Mutations in a minibinder against ribosomal RNA large subunit methyltransferase H

The target was ribosomal RNA large subunit methyltransferase H from Bacteroidota.

Target sequence: MKITLIRLGKLHLPFAQAGFDEYSKRLKHYVKFNDELLVVTSKSKEEASIKKLEGEAILKKIQATDYLVLLDERGKSFSSPGFAKFIEQMQLKTNHLVFVIGGAYGFDESVYARANAQLSISEFTFSHQLVPLIFGEQLYRAFTIIKGEPYHHS

Starting binder sequence: GDEEFEELNRELARLYRRAVRIRERFGDSAEADRAFWAILREMNRLVVDYMARNPDALEALEEEEAAAQQ

In silico complex, binder last:
């Protein structure tokens, strides 16, 4: 199984970028992990227009057989063991698991219509500048749980 | 300014190291999990407060990066 994270916003906090890069590196020990940054330029500043363009860019990356998970505040939250169980189950359902962190305005309706699941990384709302770091840490924990390995920072 | 941004990044890194050490030492206990997320919420407050004081900060950085590539 391959895992892809799609992000719609660039990280501008050096600590968050460095932390996310470290988790991306560690994840490649457990799984084929890809990080894709989609930058969408809109001539309109209207929320609906931006969401539509972002949605089109996301869906262009998604094949019919991909399992698409939206990271959405309204999604079901998970514990670390619960997330680990979800990842194990996906290994039986798909060859390509895709997570998407939305842009500032959330997701267009077409993206929701395509999605297979919606998850929240916590019960709390976080800045888009922190979400990739948090997701990277949570996915790393999930794999250490799956493999029965100690959580290591180094 | 630039000093405020650098200080934000240093403080966020310091807080995050503390959060990770809690997970390393105490694992998945309910108390450890609560402490971890409490630190992450404080980090988020620092980011949100910085953005409120500097509403165009991230947009300015993106514009500088785009200009530097030309």
């Amino acid at each position: 199984m391959k895992i892809t994270l799609i992000r719609l916003g660039k990280l501008h906090l050096p600590f968050a970028q460095a932390g996310f890069d470290e988790y991306s590196k560690r994840l490649k020990h457990y799984v084929k992990f890809n990080d894709e940054l989609l930058v969408v330029t809109s001539k309109s500043k209207e929320e609906a227009s931006i969401k539509k363009l972002e949605g089109e860019a996301i869906l262009k990356k998604i094949q019919a057989t991909d399992y698409l998970v939206l990271l959405d505040e309204r999604g079901k939250s998970f514990s670390s063991p619960g997330f680990a169980k979800f990842i194990e189950q996906m290994q039986l359902k798909t060859n390509h698991l895709v997570f998407v962190i939305g842009g500032a305005y959330g997701f267009d309706e077409s993206v929701y219509a395509r999605a297979n699941a919606q998850l929240s990384i916590s019960e709390f709302t976080f800045s888009h500048q922190l979400v990739p770091l948090i997701f990277g840490e949570q996915l790393y924990r999930a794999f250490t749980i799956i493999k029965g390995e100690p959580y290591h920072h180094s | 300014g630039d000093e405020e941004f650098e200080e934000l990044n240093r403080e966020l890194a310091r807080l995050y190291r503390r959060a990770v050490r809690i997970r390393e030492r105490f694992g998945d206990s309910a108390e450890a999990d609560r402490a971890f997320w409490a630190i992450l919420r404080e980090m988020n407050r620092l980011v949100v407060d910085y953005m409120a004081r500097n509403p165009d900060a991230l947009e300015a950085l993106e514009e500088e990066e785009a200009a530097a590539q030309q």

All structures and mutation effects described here were predicted by computation, and none was measured.

Round 1. Introduced into the starting binder, p.Glu62Lys was predicted to be neutral for binding. Glu62, on helix 3, had hydrogen-bonded to the target's His12, whereas lysine found no lasting partner. That bond appeared dispensable, and the starting sequence remained the working design.

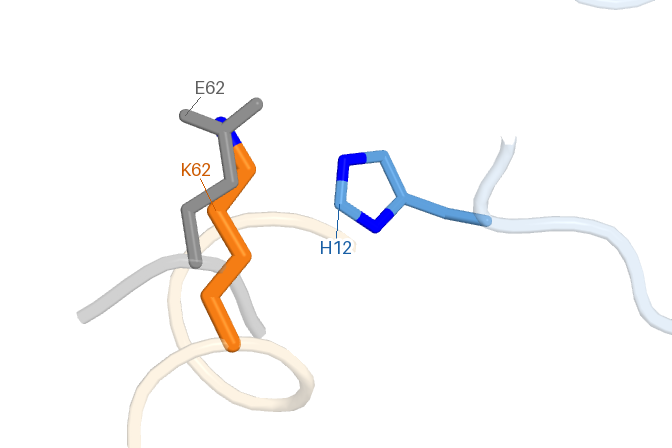
The site of p.Glu62Lys beside target His12, with the old side chain in gray, the new one in orange and target residues in blue. Dashes in these pictures mark polar contacts in a single prediction; the discussion ignores those that don't recur across predictions.

Round 2. When p.Leu61Ile was introduced, predicted binding held steady. Both isomers rested against the target's His12, suggesting that this helix 3 contact was indifferent to where the side chain branched. Leu61 was retained.

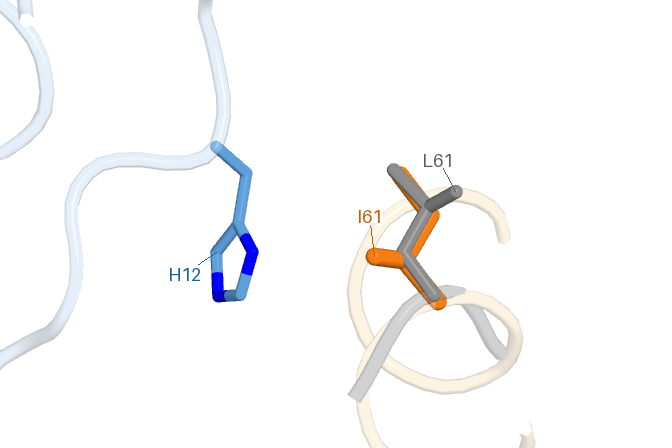
The site of p.Leu61Ile, with target His12.

Round 3. For p.Tyr16Thr, p.Val20His, p.Glu24Ile and p.Phe36Thr together, the predicted outcome was a large loss of affinity. On helix 1, Tyr16 had lain against the target's Phe15, Tyr23 and Leu133, a patch that threonine hardly reached. His20 took over the hydrogen bond to target Tyr23, but Ile24 could not reproduce the glutamate's bond to the backbone of target His153. On helix 2, Thr36 lost touch with target Glu137. Shrinking two aromatic residues was a plausible cause, though no mutation could be singled out, and the set was discarded.

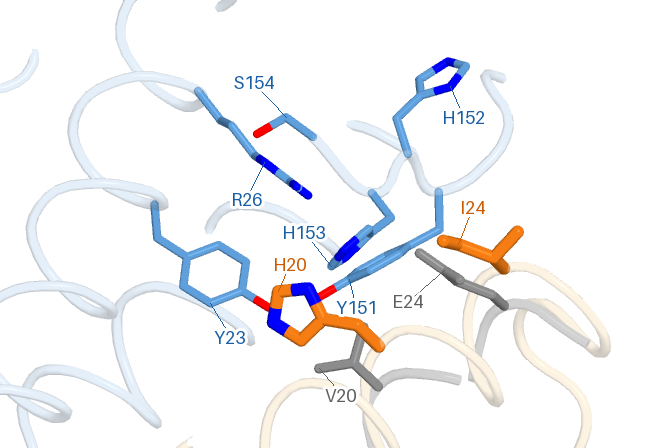
The sites of p.Val20His and p.Glu24Ile, with target Tyr23, Arg26 and Tyr151 through Ser154.

Round 4. Once p.Phe36Met was in the sequence, expected affinity was lower. Methionine still met the target's Glu137, and the binder's Asp33 even gained a salt bridge to target Arg141, so the contacts did not explain the decline. A rigid ring may have filled the space better than a flexible chain. Phe36 stayed.

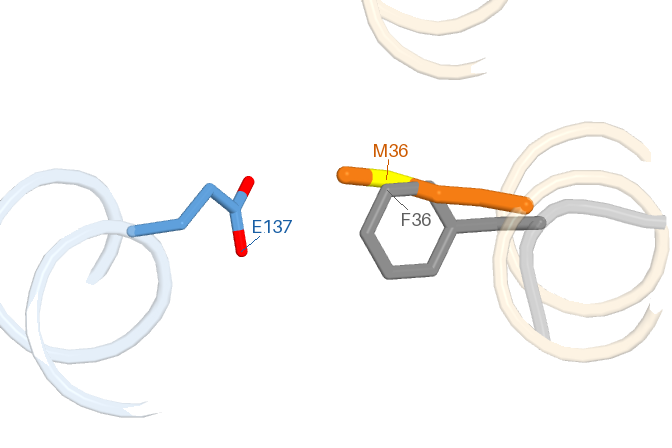
The site of p.Phe36Met, with target Glu137.

Round 5. Against the target, p.Asn9Val made for a worse binder in the prediction. Asn9, on helix 1, had sat against target Pro14 and hydrogen-bonded to the backbone of Phe15. Valine, which has no polar side-chain group, only grazed these residues. The lost bond and looser fit probably accounted for the result, and asparagine was kept.

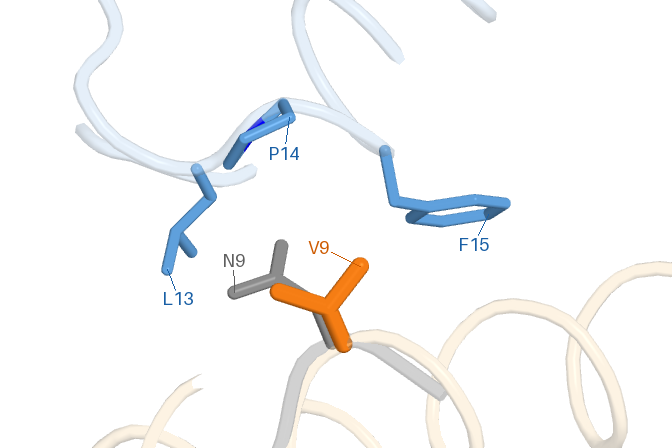
The site of p.Asn9Val, with target Leu13, Pro14 and Phe15.

Round 6. Introduced together, p.Asn9Val, p.Leu12Val, p.Gly27Tyr and p.Glu62Trp were a severe setback for predicted binding. Val9 again lacked the backbone hydrogen bond, Val12 still touched target Phe15, and Trp62 lost hold of target His12. Tyr27, in the loop after helix 1, reached the target's Thr144 and Tyr151, but the binder's Tyr16 slipped off Phe15. Only p.Asn9Val had been shown to be costly alone, and the remaining loss could not be apportioned. None was adopted.

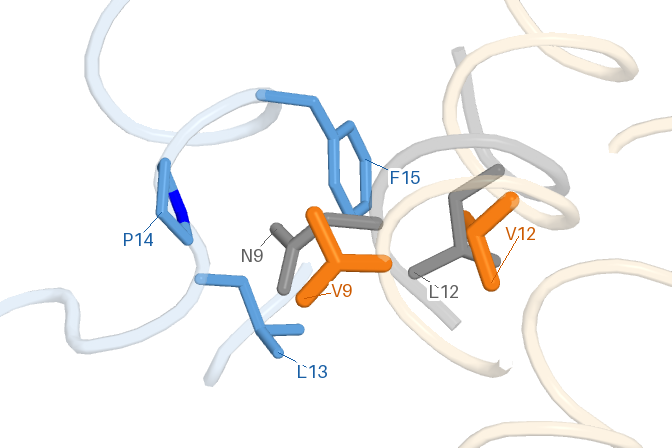
The sites of p.Asn9Val and p.Leu12Val, with target Leu13, Pro14 and Phe15.

Round 7. When p.Tyr16Asp was introduced, modelled binding declined. Aspartate still touched target Phe15 but gave up Leu133 and both the packing and the hydrogen bond with Tyr23. A short, charged side chain seemed a poor substitute for a ring on this largely nonpolar patch, and the mutation was rejected.

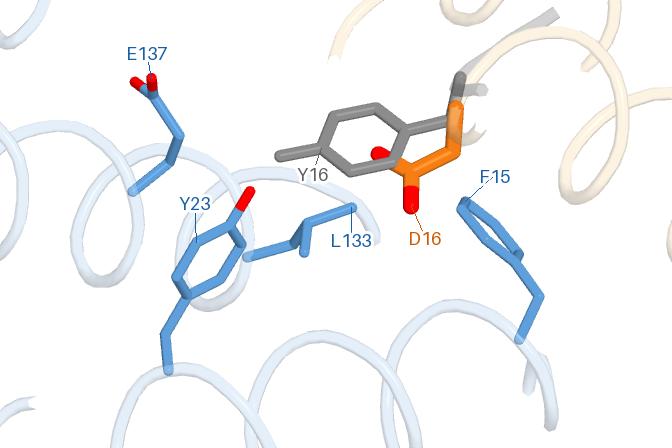
The site of p.Tyr16Asp, with target Phe15, Tyr23, Leu133 and Glu137.

Round 8. For p.Trp37Ser, the predicted outcome was a loss of affinity. From helix 2, the indole had spanned the target's Ser122, Phe126, Ile134 and Gln138, none of which serine held. The binder's Asn44 also lost its bond to the backbone of target Thr125. This broad surface appeared to need a large side chain, and Trp37 was retained.

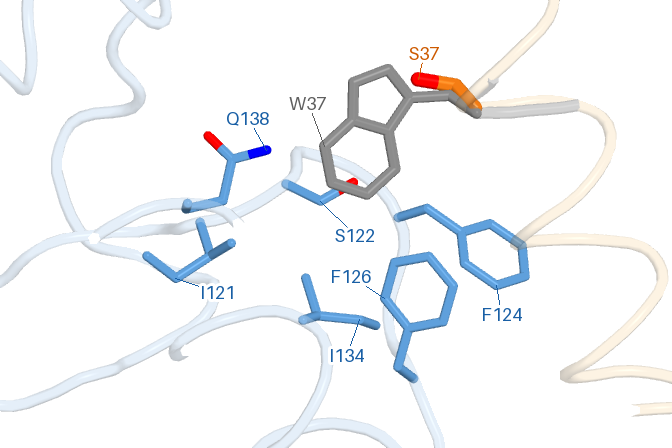
The site of p.Trp37Ser, with target Ile121, Ser122, Phe124, Phe126, Ile134 and Gln138.

Round 9. Once p.Val47Tyr was in the sequence, expected affinity was higher. Val47, on helix 2, had touched the target's Leu13 and Leu130. Tyrosine kept Leu13 and exchanged Leu130 for Ser127 and Gln129, while the binder's Leu58 drew away from target Gln129 and His12. A ring with a polar tip plausibly suited this mix of greasy and polar neighbors, although contacts also shifted elsewhere. The variant became the working design.

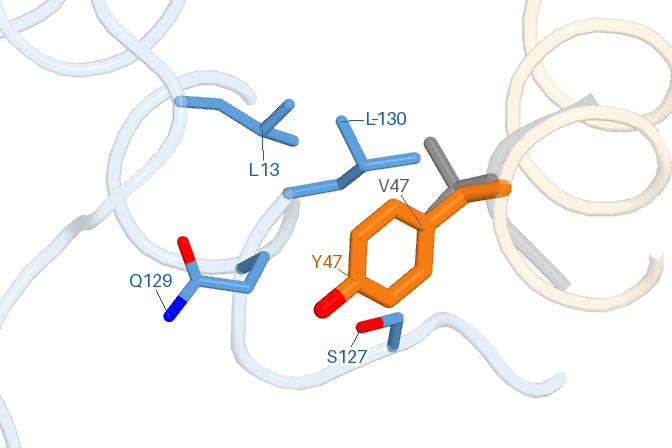
The site of p.Val47Tyr, with target Leu13, Ser127, Gln129 and Leu130.

Round 10. Together, p.Leu8Gln, p.Arg23Lys, p.Leu40Phe and p.Glu62Asp made for a much worse binder in the model. Arg23, on helix 1, had formed a salt bridge with target Glu137 while lying against Arg141 and Tyr151, and lysine kept only Tyr151. Phe40 added target Leu133 to the leucine's contacts, and positions 8 and 62 had little contact before or after. The broken salt bridge was a likely contributor but was not isolated. The set was dropped.

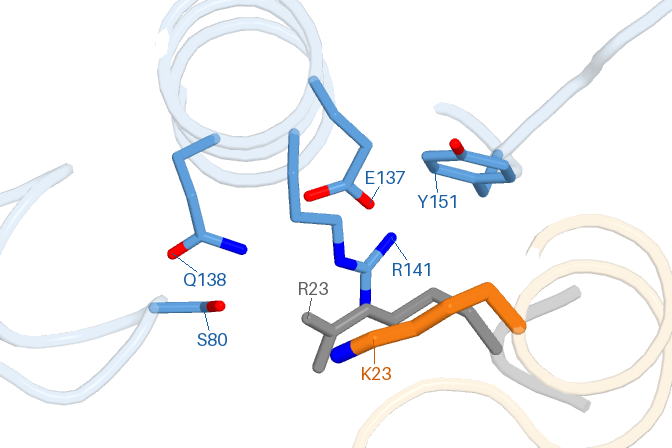
The site of p.Arg23Lys, with target Ser80, Glu137, Gln138, Arg141 and Tyr151.

Round 11. Introduced as a group, p.Tyr16Phe, p.Val20Thr, p.Asp33Glu and p.Leu58Ile were an improvement for predicted binding. Phe16 gave up target Phe15 and the hydrogen bond to Tyr23, but lay against Tyr23, Leu133, Glu137 and Ser154. Thr20, similar in shape to valine but bearing a hydroxyl, kept target His153, added Tyr151 and hydrogen-bonded to the side chain and backbone of the terminal Ser154. Ile58 restored contact with target His12, and Glu33 merely brushed target Ser80. A firmer hold on the target's C-terminus may have helped, but the credit belonged to the group, and all four entered the working design.

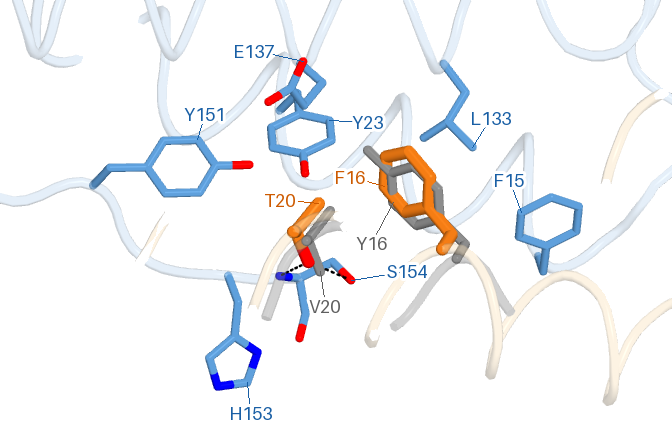
The sites of p.Tyr16Phe and p.Val20Thr, with target Phe15, Tyr23, Leu133, Glu137, Tyr151, His153 and Ser154.

Round 12. When p.Leu12Gln, p.Phe16Leu, p.Arg17Leu and p.Met43Lys were introduced, predicted binding fell sharply. Leu16 retained only Leu133 of the ring's target partners. Gln12 lost target Leu13, and Lys43 lost target Phe15 while bringing a charge beside Leu130. Leu17 settled against target His153. The combination probably eroded the nonpolar center of the interface, and it was rejected.

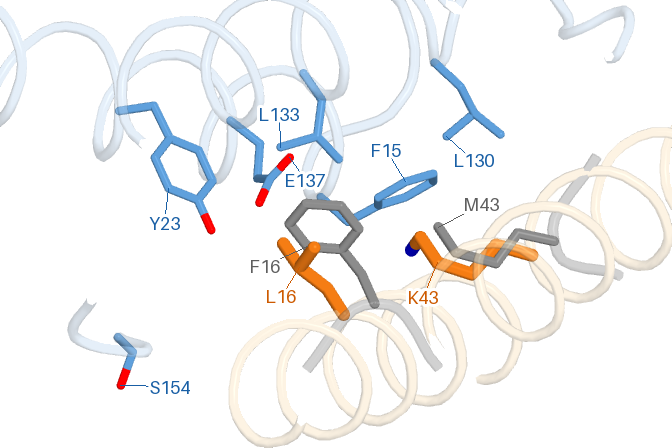
The sites of p.Phe16Leu and p.Met43Lys, with target Phe15, Tyr23, Leu130, Leu133, Glu137 and Ser154.

Round 13. For p.Asn9Thr, p.Ala13Gln, p.Phe16Glu and p.Ile58Met, the predicted outcome was a large loss of affinity. Thr9 lacked the bond to the backbone of target Phe15, although Gln13 still touched that residue. Glu16 hydrogen-bonded to target Tyr23 but abandoned Leu133, Glu137 and Ser154. Met58 left target His12, and the binder's Thr20 lost its bonds to Ser154. The result echoed the single substitutions at positions 9 and 16 without separating them, and the working design stood.

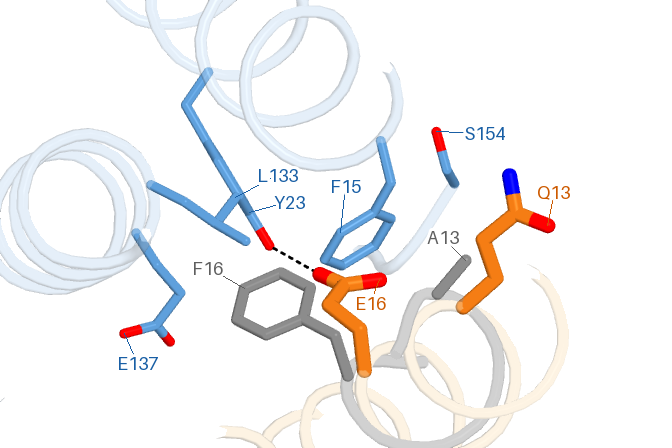
The sites of p.Phe16Glu and p.Ala13Gln, with target Phe15, Tyr23, Leu133, Glu137 and Ser154.

Round 14. Once p.Phe5Tyr, p.Phe16Arg, p.Arg23Lys and p.Met43Phe were in the sequence, expected affinity was far lower. The variant could not be placed reliably on the target, so its contacts were unknown. The original residues had all been engaged, Phe5 with target Leu13 and Pro14, Phe16 with the Tyr23 patch, Arg23 with Glu137, and Met43 with Phe15 and Leu130. Disturbing them at once may have left too little to anchor the binder. None of the mutations was kept.

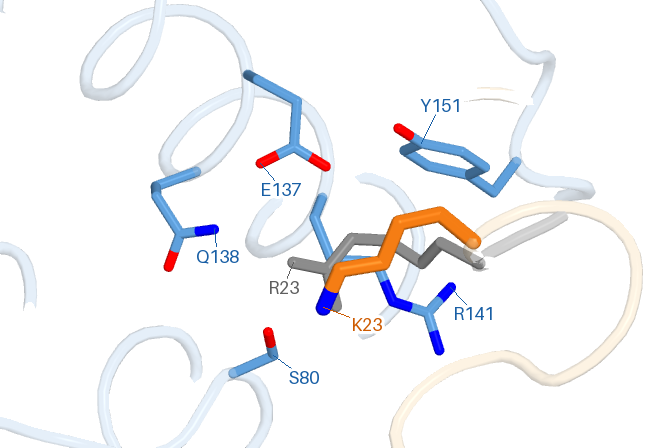
The site of p.Arg23Lys, with the variant laid onto the earlier design's pose beside target Ser80, Glu137, Gln138, Arg141 and Tyr151.

Round 15. Against the target, p.Asp28Thr, p.Asn44Gln, p.Glu65Ser and p.Gln69Glu made for an essentially unchanged binder in the prediction. Gln44 preserved the asparagine's hydrogen bond to the backbone of target Ser127. Thr28 lost the salt bridge to target Arg141, but the binder's Glu33 formed one, and Glu69 likewise replaced Glu65 as the partner of target Lys10. These exchanges may have offset one another. The set was not carried forward.

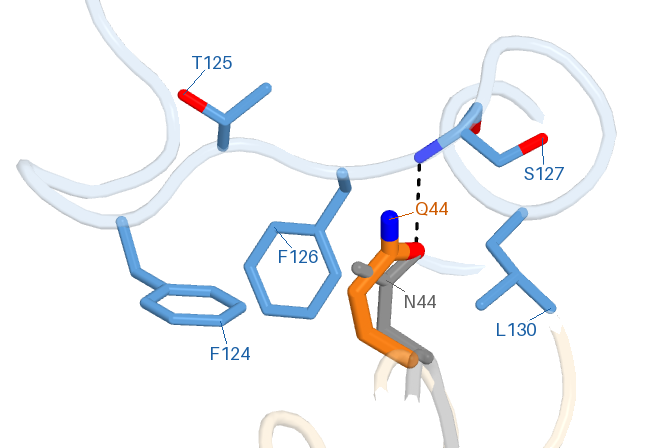
The site of p.Asn44Gln, with target Phe124 through Ser127 and Leu130.

Round 16. Introduced alone, p.Phe16Gly was a major setback for predicted binding. The packing against target Tyr23, Leu133, Glu137 and Ser154 vanished, and the binder's Thr20 lost Tyr151 and its bonds to Ser154. The ring thus seemed both to fill this patch and to support the neighboring contacts, though glycine may also have loosened the helix. Phe16 stayed.

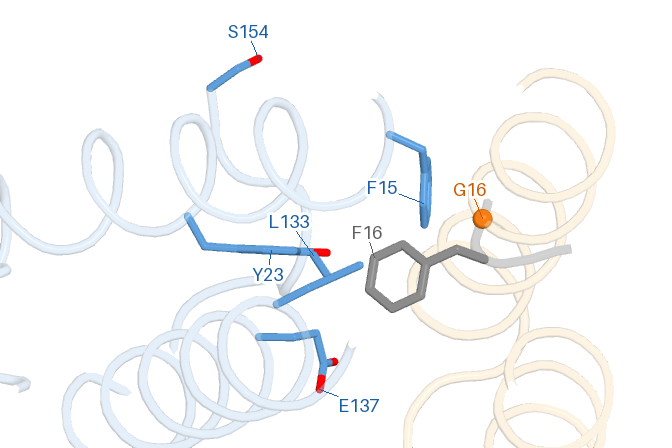
The site of p.Phe16Gly, with target Phe15, Tyr23, Leu133, Glu137 and Ser154.

Round 17. When p.Asp28Ser was introduced, modelled binding held steady. This loop residue traded its salt bridge with target Arg141 for a hydrogen bond, and the binder's Glu33 again supplied the ion pair. Arg141 appeared to accept an acidic partner from either position. Asp28 was retained.

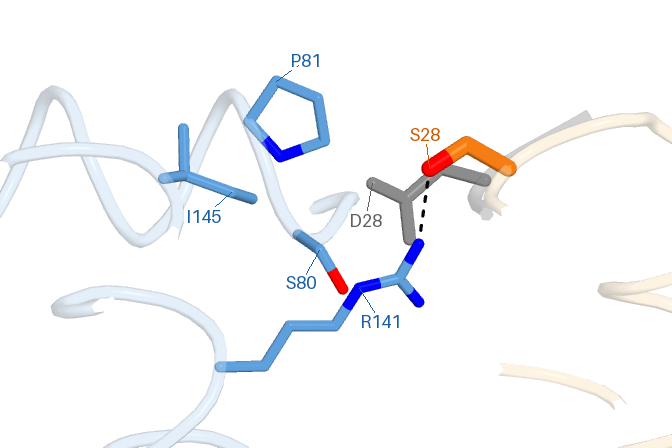
The site of p.Asp28Ser, with target Ser80, Pro81, Arg141 and Ile145.

Round 18. For p.Arg17Lys, p.Arg21Lys, p.Glu33Leu and p.Glu62Gln, the predicted outcome was no appreciable change in affinity. The lysines kept the charge of the arginines and much the same contact with the target's C-terminal residues. Leu33 and Gln62 gave up only glancing contacts with target Ser80 and His12. These positions seemed peripheral, and the working design was left as it was.

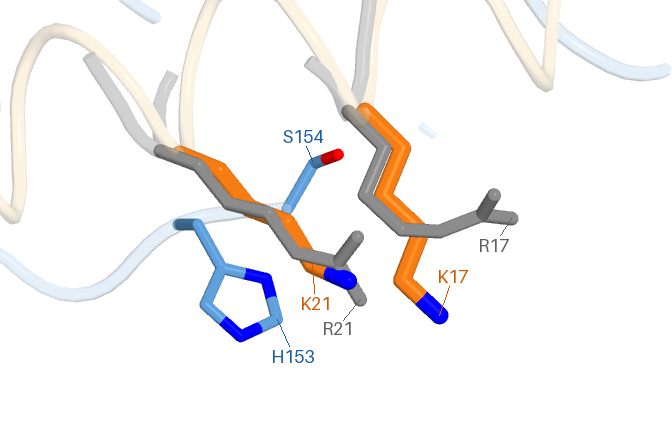
The sites of p.Arg17Lys and p.Arg21Lys, with target His153 and Ser154.

Round 19. Once p.Leu40Met was in the sequence, expected affinity was about the same. Methionine, on helix 2, kept target Phe126 but lost Ile134. A nonpolar chain of similar size apparently sufficed, and Leu40 was kept.

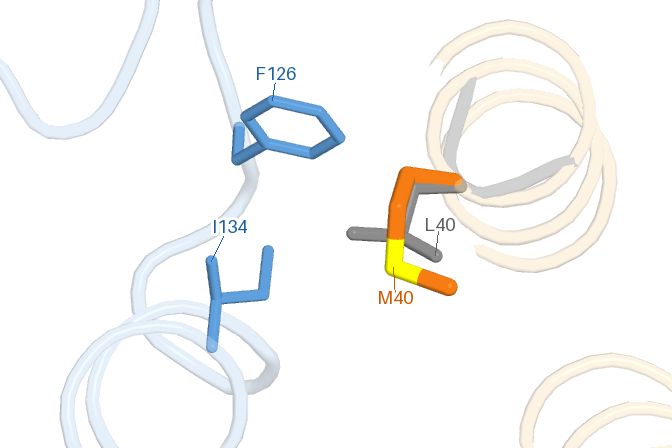
The site of p.Leu40Met, with target Phe126 and Ile134.

The best design was that of round 11, which carried p.Tyr16Phe, p.Val20Thr, p.Asp33Glu, p.Val47Tyr and p.Leu58Ile. It was predicted to bind far better than the starting design, with a confidently modelled interface.

Final binder sequence: GDEEFEELNRELARLFRRATRIRERFGDSAEAERAFWAILREMNRLYVDYMARNPDAIEALEEEEAAAQQ

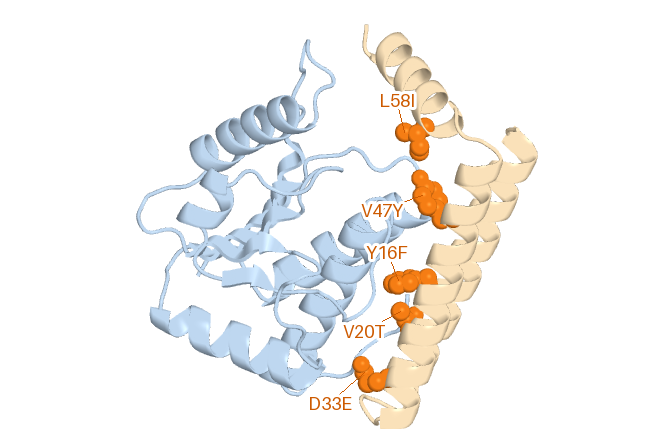
The final complex, with the target in pale blue, the binder in pale orange and side chains that differ from the start as orange spheres.

Overall, the predictions favored aromatic side chains at the binder's main packing positions. These were a ring at 16 against target Tyr23 and Leu133, Phe36 beside Glu137, Trp37 across Phe126 and Ile134, and Tyr47 among Leu13, Ser127 and Gln129. They also favored Asn9, whose amide bonded to the backbone of target Phe15. On the evidence of grouped mutations only, they supported Thr20 at target Ser154, Arg23 at target Glu137, and nonpolar Leu12 and Met43 around target Phe15.

The predictions tolerated conservative changes at binder positions 17, 21, 40, 44 and 61, and the loss of an individual salt bridge to target Arg141 or Lys10 when another acidic residue took over. Position 62 needed no target partner. The changes they disfavored were a small or charged residue at 16, loss of the ring at 36 or 37, and removal of the amide at 9, even when new contacts appeared elsewhere.